Q: The target is a DUF4177 domain-containing protein from Metallibacterium: MRAGHFFHIENANMTADDIRFEYQVIQLKPAFIGGVTDDALQAALNAAGREGWELVQILYAQNPDLGMRLVCKRAR

The starting antibody Fv, numbered sequentially along each chain, is: VH: QVQLLQSGAELVRPGASVTLSCKASGYNFTKYAYHWVKQTPVRGLDWIGAFIPIKNKTASNQKVKGRAILTADKSSSTAYMELRSLTSEDSAVYYCTRTSLDGKDSVWGTGTTVTVSS VL: DVLMTQTPLSLPVSLGGQASISCRSSQSPEDEYISVVREWYLQKPGQSPKLLIYKGSNRASGVPDRFSGSGSGTDFTLKISRVETEDLGVYYCFQEGDKQHTFGGGTKLEIK

Computed backbone of the complex, before any changes:
């Protein structure tokens, strides 16, 4: 009942196993001159993916020296 | 021609301070990153600190935390490092270097010898 | 603090032979992932250091293709094929991090 849920879903969404998400934020720190490298981004995405995390959004700080944050979710 | 000309040799006593200069010529001073690097025969090259003028961004080695002050004068295209509270362990050759922001190009100064002795 | 272990300390090689120099960096305890940029430098006797390799594997301008850089994870390597007399000197690896930059201890390349 996860994908293609119908409007009338009696008790299907009332259990503890209903579709819910947990989130984590992964911080990528930049190199001093080189910024956030593609290798670091790729490594973080693959590591998160191996643990079942899906990327939701990348947050860019207004100050680029703070790098970026990956907001990830997974079903729980 | 791109050059980094460093100040002359320094002979100083323990506890004193020294200010080293690094004058750039032949390019736009503000478009690069700058590093200061220490060299001794025993430990080789040892990074001290860096700054990127256009980003107003700086970092320094924890081993010299608080003793190394990195500054620049854009009008004279000169980078400076003041090293305070000198000990005999600070006796070394000190280089300034500039690195392009894409990392492809690195130019090193001529080096300044600092001798700390009582 | 980032520690850099460079091996070997001294590397005798025959002219026309091959040389391999390795560096291993420690990991920062503060970090899930840190972007790092890795470089190799050569200091010939009586000269300032010069850039050989930038961004891990790219040769700087004027560097012959017998120099190559590679690496993954914590380890990175410089290889020199067909060593020539102008290659003699001390080689340093370097890692640019977020707030800490670290040189390796150096490798003296010499003719045996």

A: Every structure here, and every gain, loss or lack of change, is a computed estimate rather than a measurement.

Q: What happens with glutamate in place of light Tyr33 and phenylalanine in place of light Glu96?

A: Computed binding goes down sharply. Tyr33, in CDR-L1, lies against target Leu28 and Ala44. Glu96, in CDR-L3, hydrogen-bonds to the backbone of target Phe32, Ile33 and Gly34, which a phenylalanine side chain cannot do. The variant has no reliable pose, and the blame cannot be divided. The starting design remains the template, the best so far, on which each step builds.

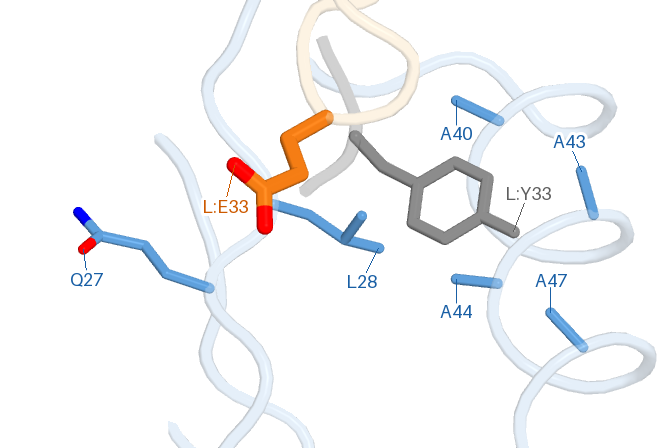
Glutamate in place of light Tyr33 near target Leu28 and Ala44, with the old side chain gray, the new one orange and the target blue. Throughout, dashed lines are the polar contacts of just the one model drawn; the text goes by what most predictions agree on, which may be fewer bonds.

Q: And proline in place of light Glu96, alone?

A: Again computed binding goes down steeply, with no dependable pose. Proline removes the carboxylate that meets the target's loop and constrains the backbone of CDR-L3. Either could matter, and the mutation is dropped.

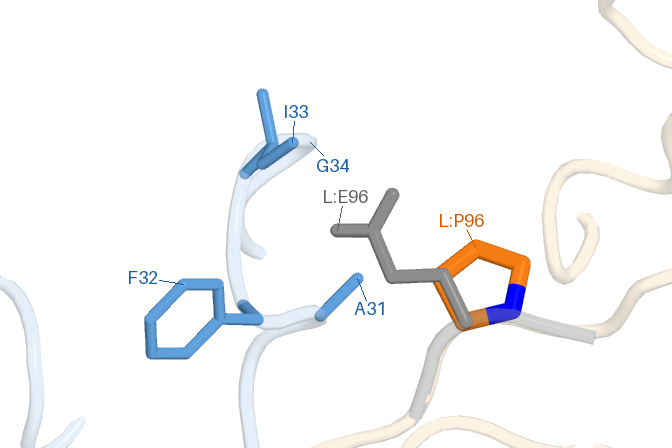
Proline in place of light Glu96, laid onto the template's pose beside target Ala31 to Gly34.

Q: What about glycine in place of light Tyr33, with isoleucine in place of light Glu96?

A: Computed binding holds about level, so the template stays. Gly33 loses the tyrosine's packing but keeps its backbone hydrogen bond to target Lys29. Ile96 gives up the glutamate's hydrogen bonds yet still rests on target Phe32, while light Glu30 newly meets target Ala40 and the like-charged Asp39. Glu96 is thus replaceable in this pairing, though the contacts do not explain why.

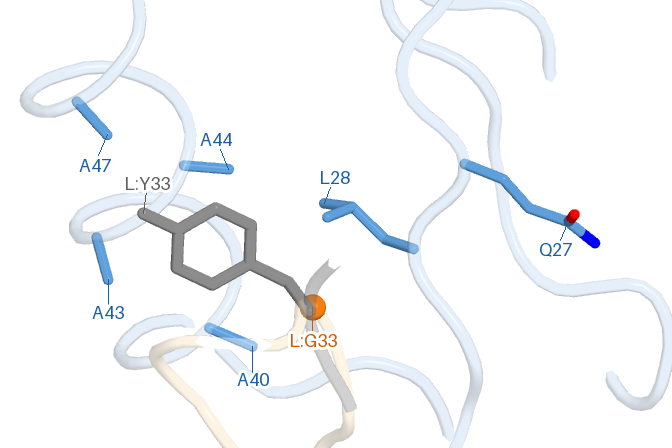
Glycine in place of light Tyr33, near target Leu28, Ala40 and Ala44.

Q: How does proline in place of heavy Thr99 fare?

A: It sends computed binding down and is discarded. Thr99, in CDR-H3, sits against target Ile33. No trustworthy pose emerges with proline, whose ring may distort the base of this loop.

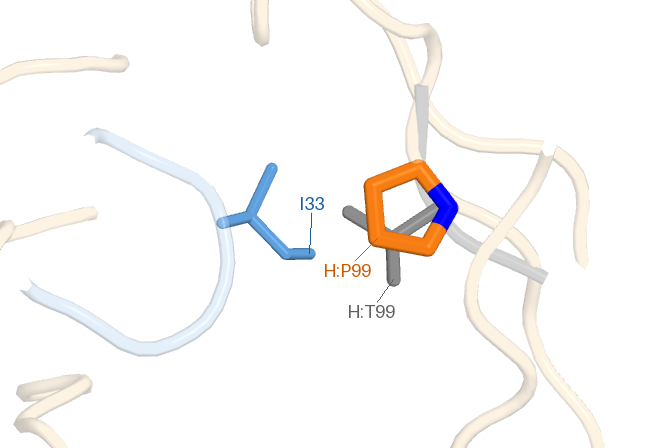
Proline in place of heavy Thr99, beside target Ile33.

Q: Take serine in place of heavy Thr58 and glycine in place of light Ser35.

A: Computed binding goes down, and neither is kept. Thr58, in CDR-H2, only grazes target Phe32. Ser35, in CDR-L1, nestles against target Pro30, Ala31 and Val36 and hydrogen-bonds to Lys29 and Thr37. Losing its hydroxyl seems the likelier cause, but the mutations come together and the new pose is uncertain.

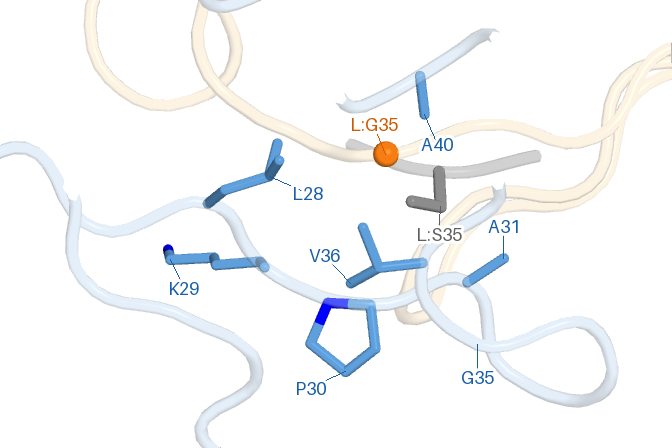
Glycine in place of light Ser35, near target Lys29, Pro30, Ala31 and Val36.

Q: What of isoleucine in place of both heavy Thr58 and light Val36?

A: Computed binding is essentially unchanged. Before and after, heavy 58 just brushes target Phe32 and light 36 just brushes target Thr37, so the added nonpolar bulk apparently finds little to bury. Light Glu96 loses its packing with target Ala31, and the template stands.

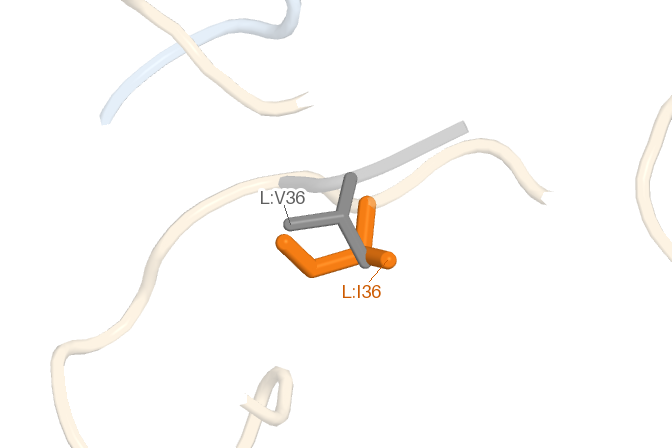
Isoleucine in place of light Val36, with no target residue close enough to draw.

Q: Suppose leucine goes in place of light Glu96, and serine in place of light Asp98.

A: Down goes computed binding, and the pair is set aside. Leucine cannot make the glutamate's hydrogen bonds, while Asp98 only skims target Lys29 to Phe32. Since isoleucine at 96 is tolerated in another pairing, those bonds may not be the whole explanation, and there is no reliable pose to consult.

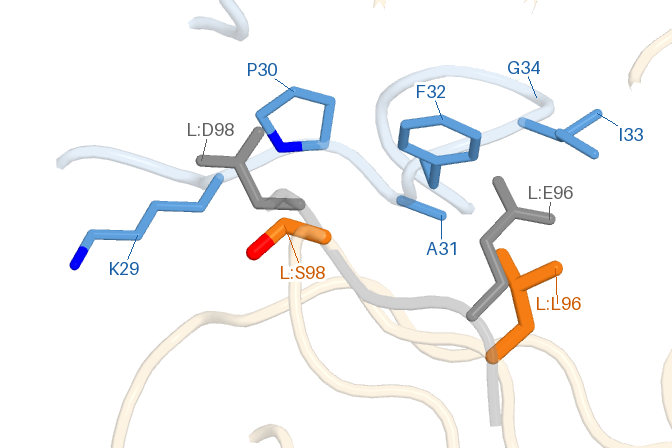
Leucine in place of light Glu96 and serine in place of light Asp98, along target Lys29 to Gly34.

Q: What does arginine in place of heavy Lys55 do?

A: Computed binding goes up. The lysine, in CDR-H2, has no lasting contact with the target. Arginine forms a salt bridge with target Asp65, lies against Pro64 and hydrogen-bonds to the backbone of Ile33. The charge is the same, so the gain probably comes from the longer reach and the broad guanidinium group, which can engage several partners at once. Although light Tyr33 loses its backbone bond to target Lys29, this becomes the template.

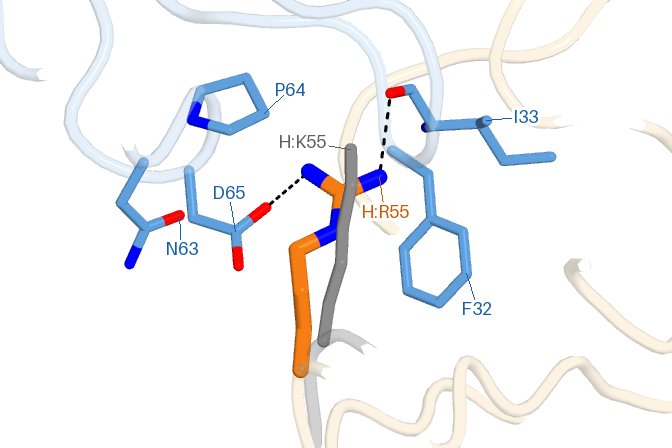
Arginine in place of heavy Lys55, near target Ile33, Pro64 and Asp65.

Q: And threonine in place of light Gly97?

A: There is little change in computed binding. Gly97, in CDR-L3, makes a backbone hydrogen bond with target Phe32, whereas threonine merely skirts the loop. Light Glu96 also loses its bonds to target Phe32 and Gly34, but light Tyr33 regains its bond to target Lys29, perhaps compensating. The template keeps glycine.

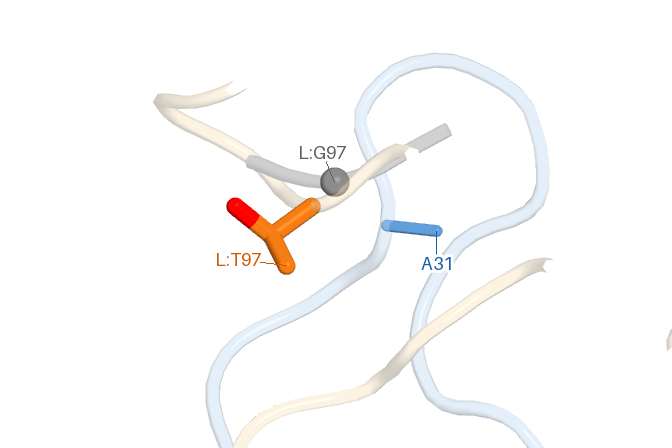
Threonine in place of light Gly97, beside target Ala31.

Q: How about methionine in place of heavy Ser100, with leucine in place of light Ser35?

A: Computed binding goes down a long way, with no credible pose, and both are rejected. Ser100, in CDR-H3, hardly reaches target Ile33, while Ser35 fits closely against the target's backbone. Designs carrying either glycine or leucine at 35 lose ground, suggesting a need for something small and polar, though neither mutation is tested alone.

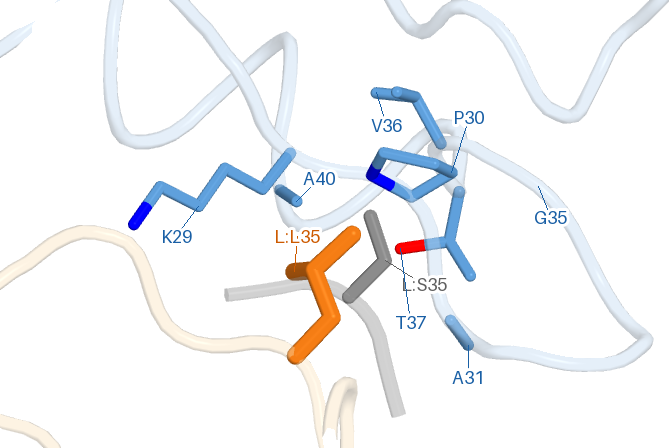
Leucine in place of light Ser35, among target Lys29, Pro30, Val36 and Thr37.

Q: What follows from methionine in place of heavy Leu101 and glycine in place of light Val37?

A: The pair takes computed binding down and is not retained. Methionine, in CDR-H3, leans on target Ile33 as leucine does. Glycine, in CDR-L1, loses the valine's faint touch on target Thr37, and light Glu96 loses contacts with target Ala31 and Gly34. A looser hold on the loop is plausible, but either mutation could be responsible.

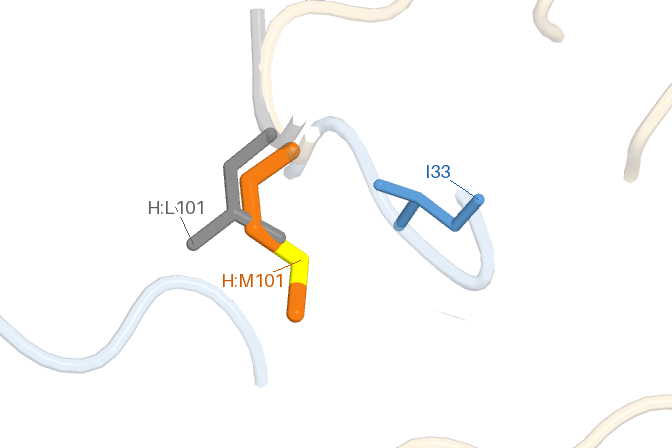
Methionine in place of heavy Leu101, beside target Ile33.

Q: Consider isoleucine in place of heavy Thr58 and tyrosine in place of light Val37.

A: Computed binding goes up, and both enter the template. Where valine scarcely reaches, Tyr37 covers target Ala31, Gly34, Gly35 and Thr37 and hydrogen-bonds to the backbone of Gly35. Glycines leave the main chain exposed, which suits a flat ring with a hydroxyl. Light Tyr33 and Ser35 give up some contacts. Ile58 still only grazes target Phe32, so the contacts point to tyrosine, without isolating its effect.

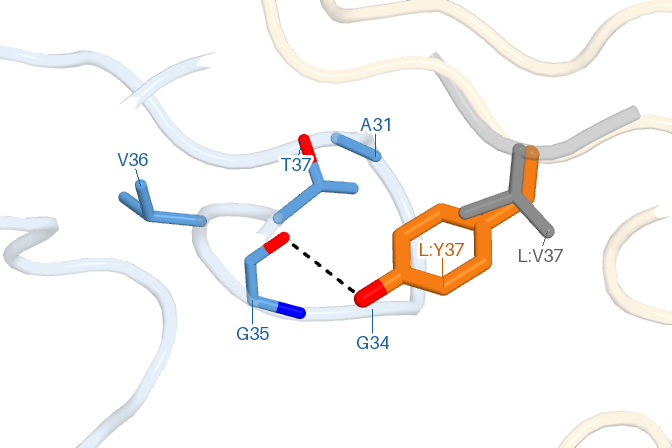
Tyrosine in place of light Val37, near target Ala31, Gly34, Gly35 and Thr37.

Q: What about phenylalanine in place of light Glu96 and valine in place of light Gly97?

A: Computed binding goes down heavily, leaving the template as it is. Phe96 rests on target Ala31 and Phe32 without the glutamate's hydrogen bonds, and Val97 loses the glycine's backbone bond. The pose moves, and heavy Arg55 lets go of target Ile33. New contacts, from heavy His35 to target Phe32 and a salt bridge from light Asp98 to target Lys29, evidently fall short. The combined bulk may displace the loop.

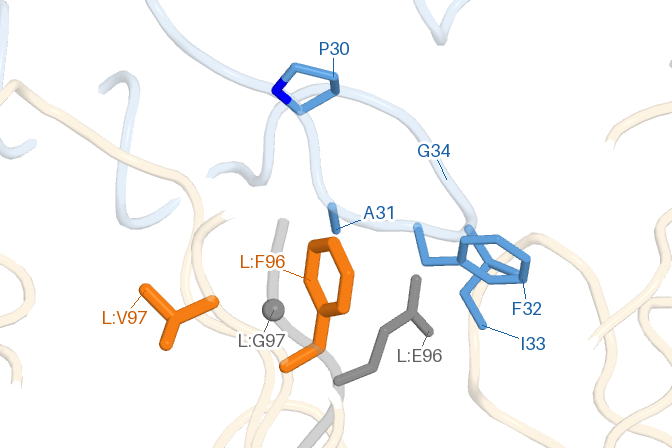
Phenylalanine in place of light Glu96 and valine in place of light Gly97, beside target Pro30 to Gly34.

Q: And aspartate in place of heavy Ser100?

A: Computed binding stays about where it is. Both residues sit at the fringe of target Ile33, and the new charge finds no partner on the target. Serine remains.

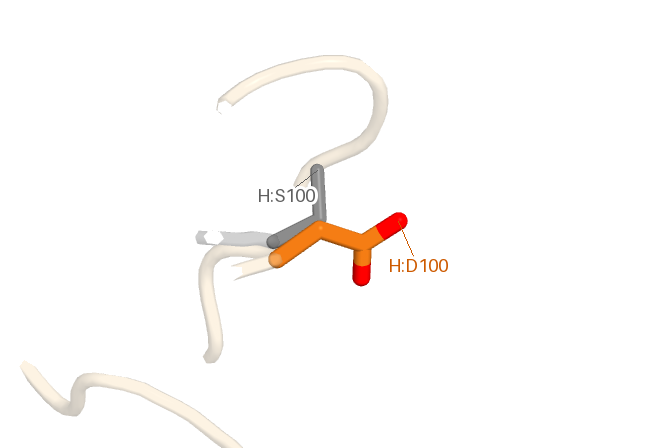
Aspartate in place of heavy Ser100, with no target residue close enough to draw.

Q: How does tryptophan in place of heavy Leu101 do?

A: With it, computed binding goes down, so leucine stays. Tryptophan still meets target Ile33, and light Tyr33 and Ser35 even recover some packing. The contacts do not explain the loss; leucine's shape may simply fit better.

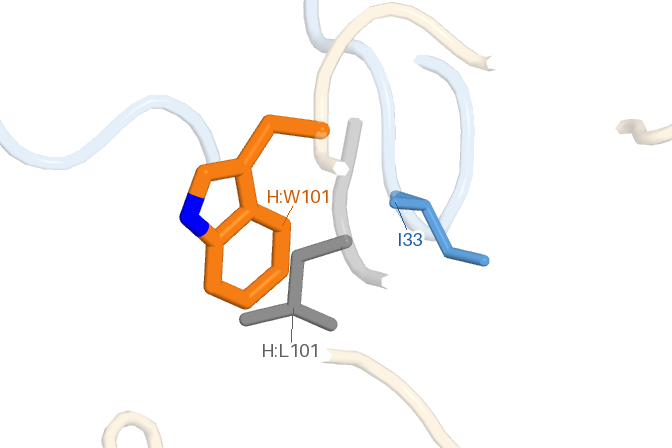
Tryptophan in place of heavy Leu101, beside target Ile33.

Q: What happens with phenylalanine in place of heavy Gly103 and alanine in place of light Tyr33?

A: Computed binding goes up, and both are carried forward. Gly103, in CDR-H3, has no stable contact, but Phe103 settles against target Ile33 and Gly34, and heavy Thr99 gains packing on Ile33. In the template, Tyr33 spans target Ala43, Ala44 and Ala47; alanine keeps only Ala44. Fuller burial of the greasy Ile33 is a reasonable explanation, though the credit cannot be split.

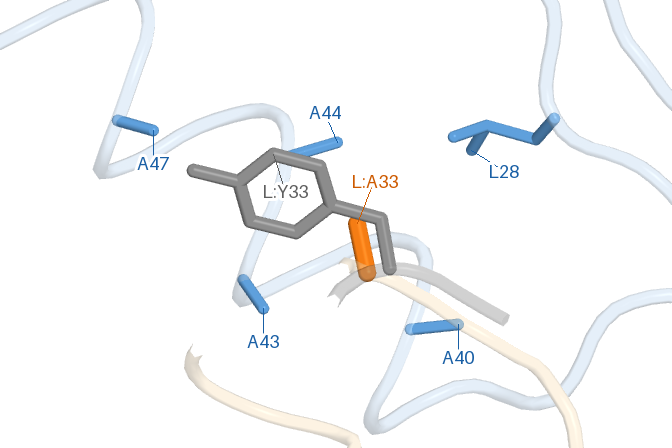
Alanine in place of light Tyr33, near target Ala43, Ala44 and Ala47.

Q: Which design is best overall?

A: The one with heavy Arg55, Ile58 and Phe103 and light Ala33 and Tyr37. Its computed binding is far above the start's, with moderate confidence in the modelled interface. Its sequence is: VH: QVQLLQSGAELVRPGASVTLSCKASGYNFTKYAYHWVKQTPVRGLDWIGAFIPIRNKIASNQKVKGRAILTADKSSSTAYMELRSLTSEDSAVYYCTRTSLDFKDSVWGTGTTVTVSS VL: DVLMTQTPLSLPVSLGGQASISCRSSQSPEDEAISVYREWYLQKPGQSPKLLIYKGSNRASGVPDRFSGSGSGTDFTLKISRVETEDLGVYYCFQEGDKQHTFGGGTKLEIK

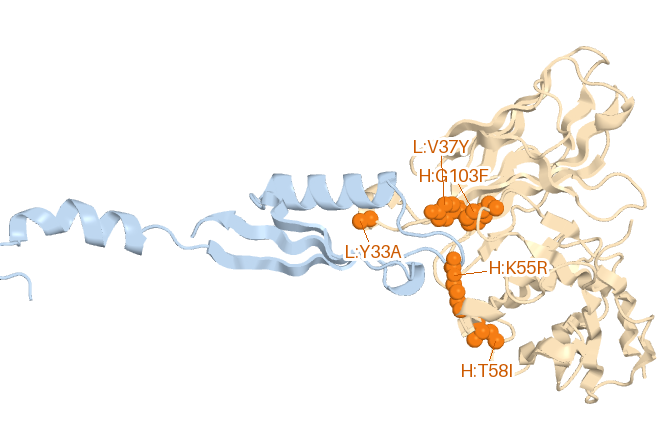
The whole final complex, with the target pale blue, the binder pale orange and the changed side chains as orange spheres.

Q: What does this target want from a binder?

A: The predictions favor enclosing the target's Phe32 and Ile33 while supplying hydrogen bonds to the backbone around them. Heavy Ala50, Ile52 and Ala59 and light His101 surround Phe32. Heavy Ala33, Ile52, Thr99, Leu101 and Phe103 give Ile33 a largely nonpolar pocket.

For the backbone, they favor a small hydroxyl side chain at light 35, tyrosine at light 37, and glutamate at light 96 beside Gly97. Long, positive side chains, heavy Arg55 and Lys57, bridge that loop and target Asp65. Light 33 can be small, and heavy 58 and 100 and light 36 appear peripheral.

They disfavor proline at heavy 99 or light 96, tryptophan at heavy 101 and, on the evidence of paired mutations only, phenylalanine or leucine at light 96 and glycine or leucine at light 35.